# Side-chain replacements in a minibinder against a DUF3892 protein

The target was a DUF3892 domain-containing protein from a Pedobacter species.

Target sequence: MSLIMSRHEIKCIDKSNRTNPNERLEFISGLNGNGTRWRVSQEKAIEGIESGKWEFFIMVNGLEIDIEISIYGHYKILKAKTVVNGLEILLSLPECSY

Starting binder: SKHIKEFERQLKQTRKEAKKSLRQLIAPYIRAARRAKKAGNKKEFREAMQKIKNGKELIAKVFKKMKKELKEELRRKLQQ

Modelled complex:
Amino acid sequence: MSLIMSRHEIKCIDKSNRTNPNERLEFISGLNGNGTRWRVSQEKAIEGIESGKWEFFIMVNGLEIDIEISIYGHYKILKAKTVVNGLEILLSLPECSY
Amino acid sequence: SKHIKEFERQLKQTRKEAKKSLRQLIAPYIRAARRAKKAGNKKEFREAMQKIKNGKELIAKVFKKMKKELKEELRRKLQQ
């Protein structure tokens, strides 16, 4: 395991066409320090968080809000770390343009 | 009616959750403001206080939206 966990800002997301918000997040993306893009699936992001390799956050209203893992039925999902509306807040990020 | 009592219960619970969310969201900035004050760092103190203000505004917007949705649901149920 790295001595330093890397911390990444999510700039945009890719969403499914499913109506259930717990099933809508597919990919998260951001920028590396050199300006290139990274893109990972929700599943890979969760694996990175659980292994201690990665942390993620979003910027909302000038605040860094950490991303956490939450349980939905038999699945793990990502949401913004607030007690209320954390999933809605994360899903409010812009769709990625490629 | 039963719909009004359910609305009041849901609103009370939603208010509790918003207060908890606010406390958790701003806690790091409260600590940062306290550290900046102890160190005499006016710029960092002002920045932390602005983040606290921004957090309060965010949670207020979230709660306002949730309350509006609960009111709309109540209106629909009373029209059945």

Nothing here was measured in an experiment; the structures and binding effects were all predicted by computation.

## Round 1: Tyr29→Leu

After Tyr29→Leu in the binder's first helix, predicted affinity was lower. The tyrosine had rested against target Leu63, whereas the leucine variant could not be placed reliably. Hydrophobicity alone apparently could not substitute for the ring or its hydroxyl. The starting binder remained the working design.

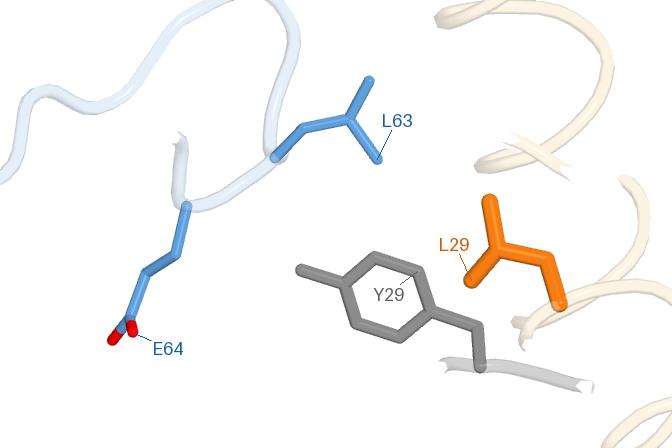
Tyr29→Leu near target Leu63 and Glu64, with the old side chain gray, the new one orange and target residues blue. Each close-up shows one of several predicted models, with close polar atoms joined by dashes; the description keeps to bonds found in a majority of the models.

## Round 2: Asn54→Trp

Introducing Asn54→Trp in the second helix brought a steep decline in predicted binding. Asparagine had hydrogen-bonded with target Asn61, including its backbone. Tryptophan left no dependable binding arrangement, perhaps because its bulk could not fit that close polar contact.

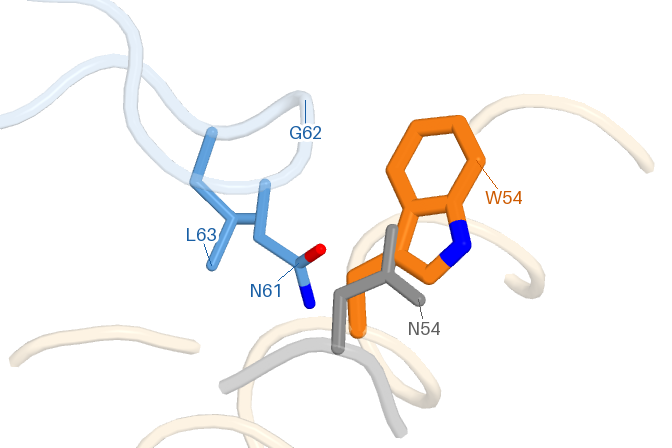
Asn54→Trp beside target Asn61, Gly62 and Leu63.

## Round 3: Ser21→Leu

Predicted binding by the Ser21→Leu variant surpassed that of the working design. This first-helix serine had touched target Val83 and Val84 and hydrogen-bonded to the Val83 backbone. Leucine instead nestled against target Thr82 and Ile89, plausibly burying enough nonpolar surface to repay the lost bond.

The binder also shifted. Its Leu25 left target Ile65 for Val60 and a backbone hydrogen bond to Asn61, its Pro28 met target Leu63, and its Lys51 lost hold of target Gly62 and Leu63. The replacement was carried forward.

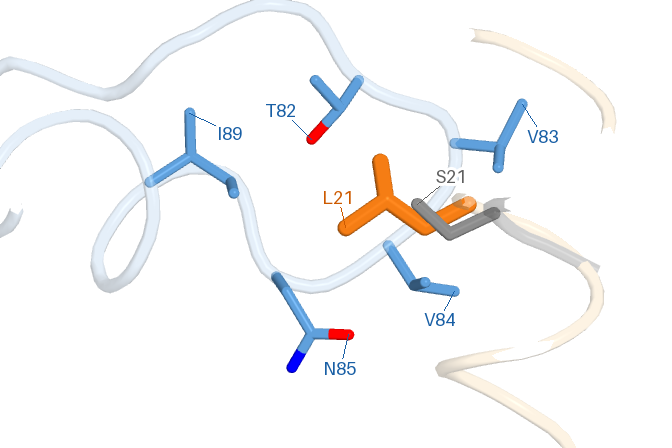
Ser21→Leu, with the old binder laid onto the new pose, near target Thr82, Val83, Val84 and Ile89.

## Round 4: Ala18→Val

After Ala18→Val, computed affinity was much lower. This first-helix alanine had made no steady target contact, so lost contacts did not explain why the variant's placement became uncertain. Valine's branching may have strained the helix.

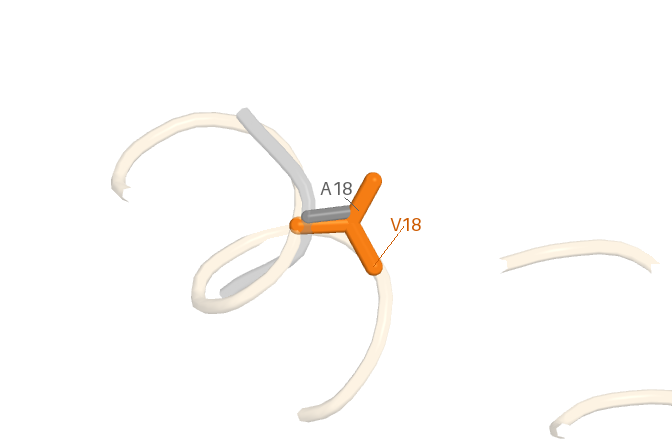
Ala18→Val laid onto the earlier pose, with no target residue close enough to draw.

## Round 5: Lys20→Glu

Introducing Lys20→Glu produced no real shift in predicted binding. From the first helix, lysine had only grazed target Val83 and Val84, and glutamate grazed Val83. Charge seemed to matter little at this nonpolar edge, and lysine stayed.

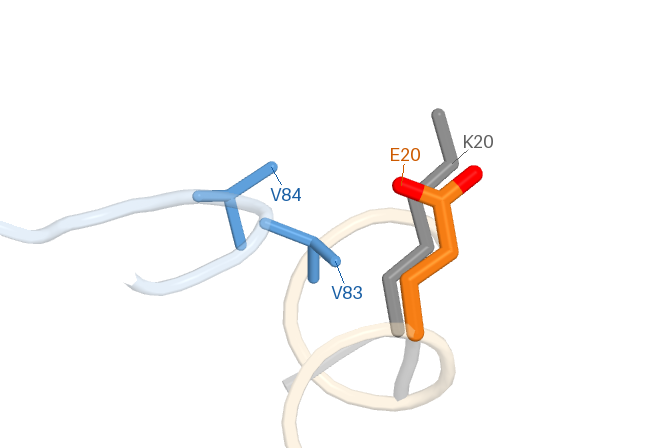
Lys20→Glu beside target Val83 and Val84.

## Round 6: Pro28→Thr

Modelled binding by the Pro28→Thr variant trailed far behind the working design. The proline ring, in the first helix, had leaned on target Leu63, and threonine gave no trustworthy complex. Proline may have supplied both a compact nonpolar surface and a useful backbone shape.

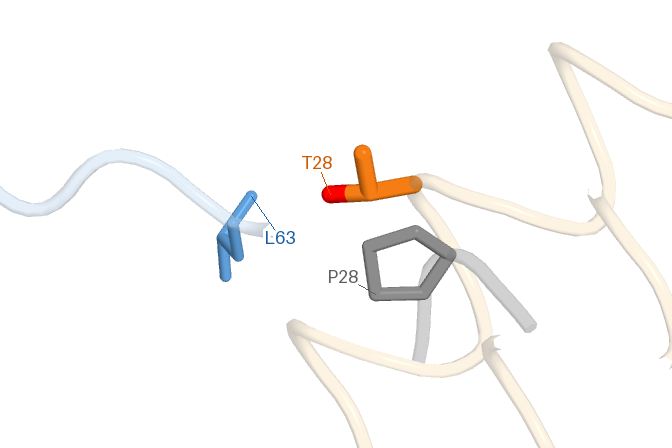
Pro28→Thr next to target Leu63.

## Round 7: Ile4→Glu

After Ile4→Glu, expected affinity was about the same. Neither residue made lasting target contact from this spot early in the first helix, which probably explained the tolerance. The replacement was not kept.

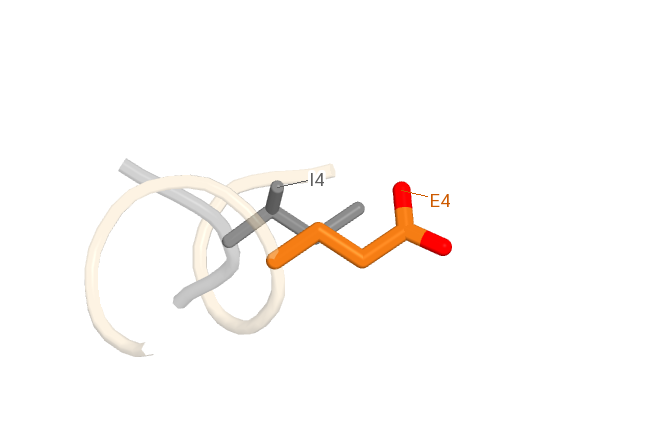
Ile4→Glu, with no target residue near enough to show.

## Round 8: Pro28→Phe

Introducing Pro28→Phe caused a large drop in predicted binding. Proline's contact with target Leu63 gave way to an uncertain placement. Since a large hydrophobe fared poorly just as threonine had, proline's particular geometry seemed to be what counted.

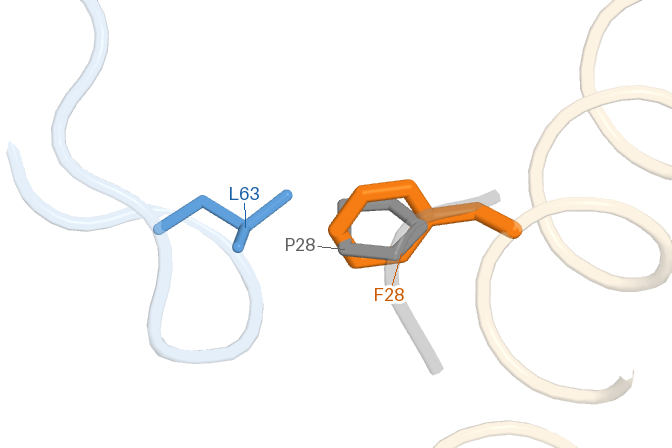
Pro28→Phe laid onto the earlier pose, beside target Leu63.

## Round 9: Gln24→Arg

Computed binding by the Gln24→Arg variant fell far short of the working design. This first-helix glutamine had lain against target Thr82 and hydrogen-bonded to the Val83 backbone. Arginine also donates hydrogen bonds, but it yielded no reliable complex, possibly because its length and charge suited the site poorly.

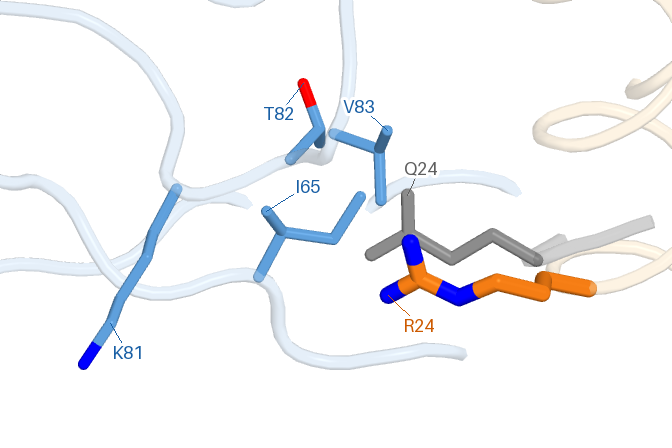
Gln24→Arg among target Ile65, Lys81, Thr82 and Val83.

## Round 10: Leu21→Thr

After Leu21→Thr, predicted affinity was lower. Leucine had reached target Thr82 and Ile89, while the threonine variant had no well-defined position. Like the original serine, threonine was probably too short and polar to fill that space as well.

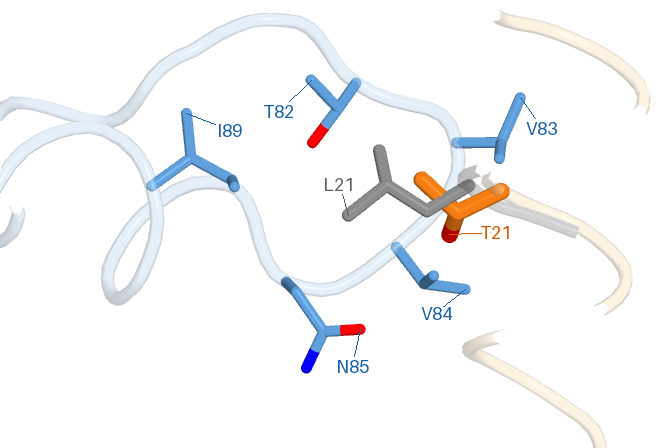
Leu21→Thr laid onto the earlier pose, near target Thr82, Val83, Val84 and Ile89.

## Round 11: Tyr29→Pro

Introducing Tyr29→Pro led to a sharp decline in modelled binding. In the working design, tyrosine both touched target Leu63 and hydrogen-bonded to the Asn61 backbone. Proline left the complex unresolved. Like leucine it lacked the aromatic ring and hydroxyl, and following binder Pro28 it may also have distorted the helix.

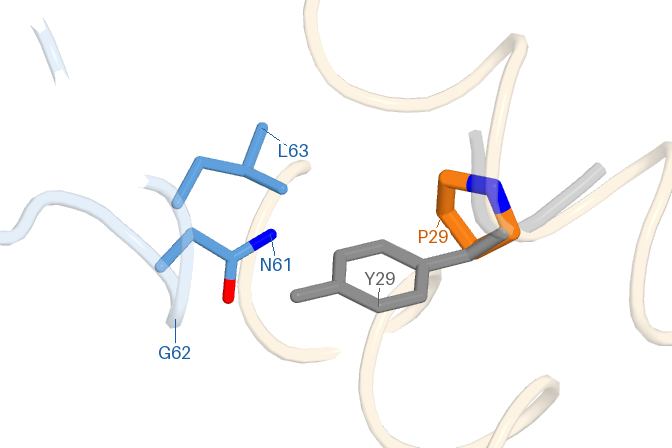
Tyr29→Pro laid onto the earlier pose, by target Asn61, Gly62 and Leu63.

## Round 12: Lys16→Glu

Predicted binding by the Lys16→Glu variant resembled that of the working design. This first-helix position had no persistent target contact with either residue, so the charge reversal presumably had little to disturb. Lysine was retained.

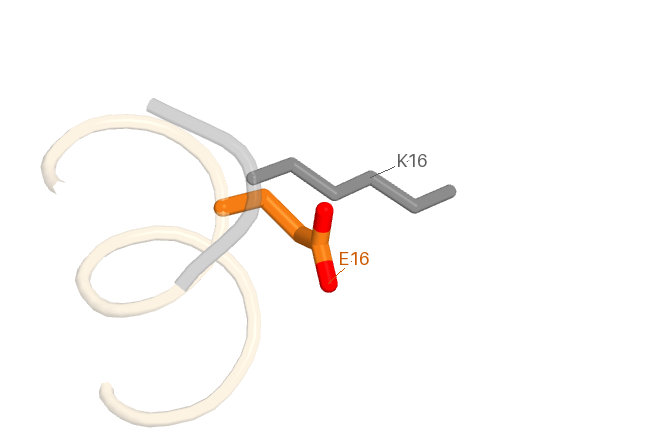
Lys16→Glu, with no target residue within drawing range.

## Round 13: Lys51→Gln

After Lys51→Gln in the second helix, computed affinity was far lower. Lysine had hydrogen-bonded to target Asn61 through its own backbone. Glutamine could in principle do the same, so the contacts did not explain why the variant lacked a credible placement.

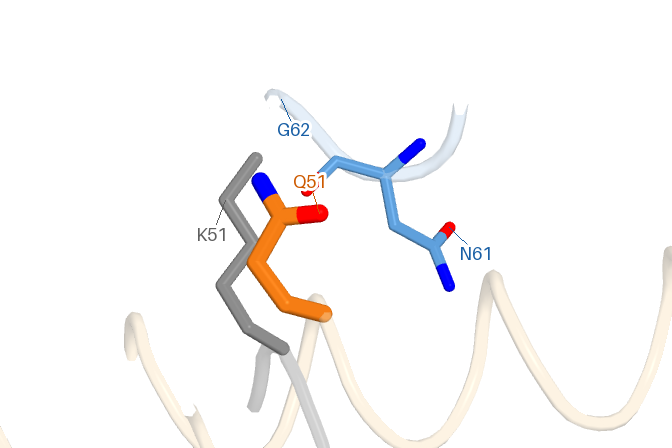
Lys51→Gln near target Asn61 and Gly62.

## Round 14: Gln24→Leu

Introducing Gln24→Leu gave a large loss in predicted binding, with no dependable arrangement on the target. Leucine might have covered target Thr82, but its side chain could not reproduce glutamine's hydrogen bond to the Val83 backbone. Together with arginine, this suggested a need for a donor of suitable size.

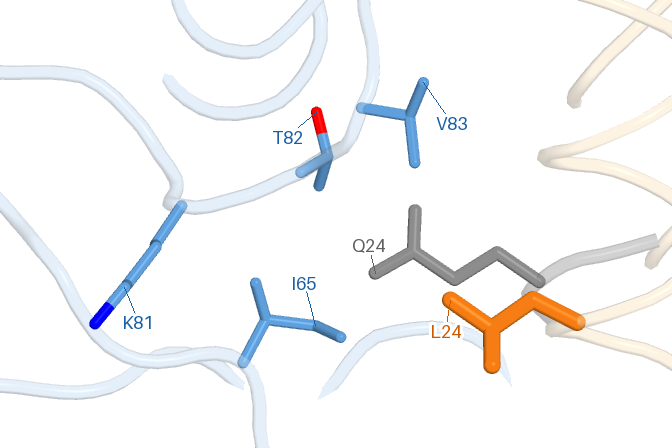
Gln24→Leu with target Ile65, Lys81, Thr82 and Val83.

## Round 15: Gln24→Tyr

Modelled binding by the Gln24→Tyr variant trailed that of the working design. Tyrosine gave up glutamine's contacts with target Thr82 and Val83 and only brushed Leu63 and Ile65, while binder Tyr29 lost its contact with target Leu63.

Elsewhere, binder Met66 met target Glu88, binder Glu69 formed a salt bridge with target Arg24, and binder Lys65 approached the like-charged target Lys15. The new contacts apparently did not make up for the losses.

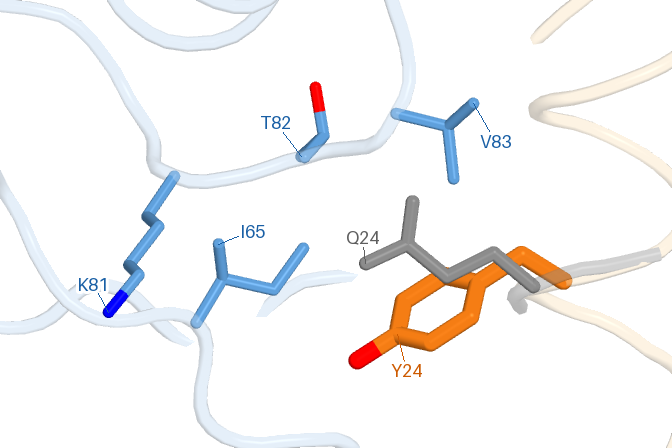
Gln24→Tyr alongside target Ile65, Lys81, Thr82 and Val83.

## Round 16: Leu25→Ile

After Leu25→Ile in the first helix, predicted affinity was essentially unchanged. Isoleucine preserved the contact with target Val60 and the backbone hydrogen bond to Asn61, and also pressed against Asn61. Binder Lys20, Leu58 and Val62 gained contact with target Val84, Val60 and Ile89, respectively. These additions brought no clear benefit, and leucine stayed.

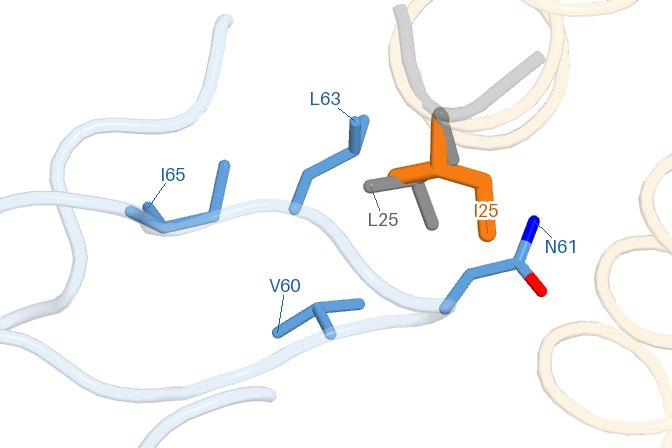
Leu25→Ile among target Val60, Asn61, Leu63 and Ile65.

## Round 17: Val62→Leu

Introducing Val62→Leu in the second helix brought a large improvement in predicted binding. Valine had scarcely reached target Ile89, whereas the longer leucine settled against target Leu87. Binder Glu17 also gained contact with target Leu87, plus hydrogen bonds to the backbone of target Gly86 and Leu87. The extra reach probably let both helices grip this loop together. The replacement joined Ser21→Leu in the working design.

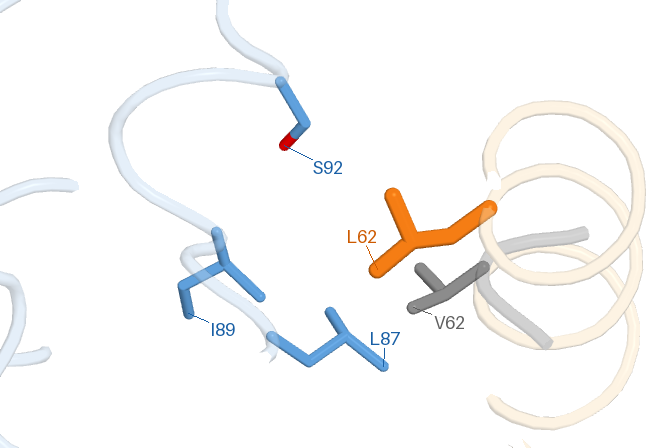
Val62→Leu near target Leu87, Ile89 and Ser92.

## Round 18: Leu62→Pro

Computed binding by the Leu62→Pro variant lagged far behind the working design. The binder sat differently, with proline against target Val84 in place of leucine against Leu87. Proline lacked leucine's reach and likely disrupted the second helix, so leucine was kept.

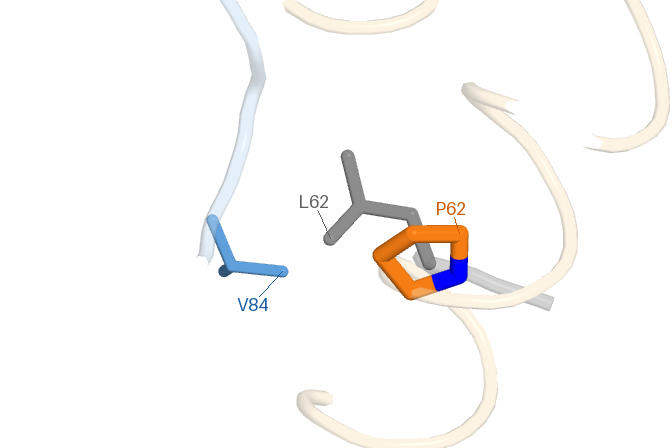
Leu62→Pro, with the old binder laid onto the new pose, beside target Val84.

## The design with Ser21→Leu and Val62→Leu

The best design overall carried Ser21→Leu and Val62→Leu. It was predicted to bind far better than the starting binder, and its interface was modelled with confidence.

Final binder: SKHIKEFERQLKQTRKEAKKLLRQLIAPYIRAARRAKKAGNKKEFREAMQKIKNGKELIAKLFKKMKKELKEELRRKLQQ

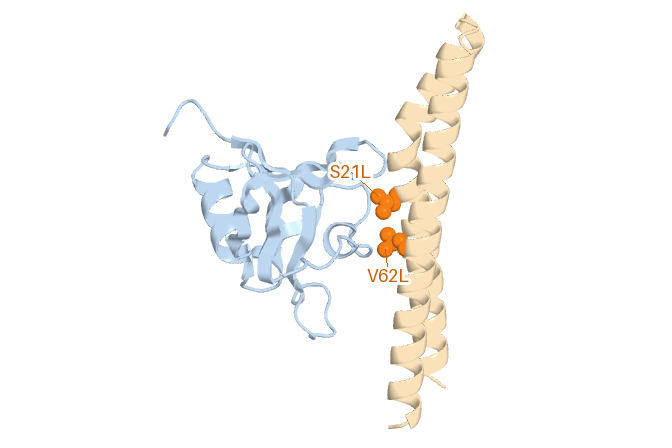
The whole final complex, with the target pale blue, the binder pale orange and the side chains from Ser21→Leu and Val62→Leu as orange spheres.

## What this target wanted from a binder

The predictions favored nonpolar side chains with enough reach, combined with hydrogen bonds to the backbone of two target loops. Along the target stretch from Thr82 to Ile89, leucine was preferred at binder position 21, against Thr82 and Ile89, and at position 62, against Leu87. Binder Gln24 bonded to the target backbone at Val83 and outperformed every alternative tried. Binder Glu17 bonded at target Gly86 and Leu87, although it was never varied.

Along target Val60 to Leu63, the predictions favored binder Pro28 and Tyr29 against Leu63, with the tyrosine also bonding to Asn61. Either leucine or isoleucine at binder position 25 covered target Val60, alongside binder Leu58. The binder's Ala18 and Lys51 were also preferred over their replacements, for reasons the contacts left open.

The changes to avoid, by these predictions, were short polar residues at binder position 21, tryptophan at 54, new prolines at 29 or 62, and loss of the existing proline at 28. Glutamate at positions 4, 16 or 20 was tolerated but offered no predicted gain.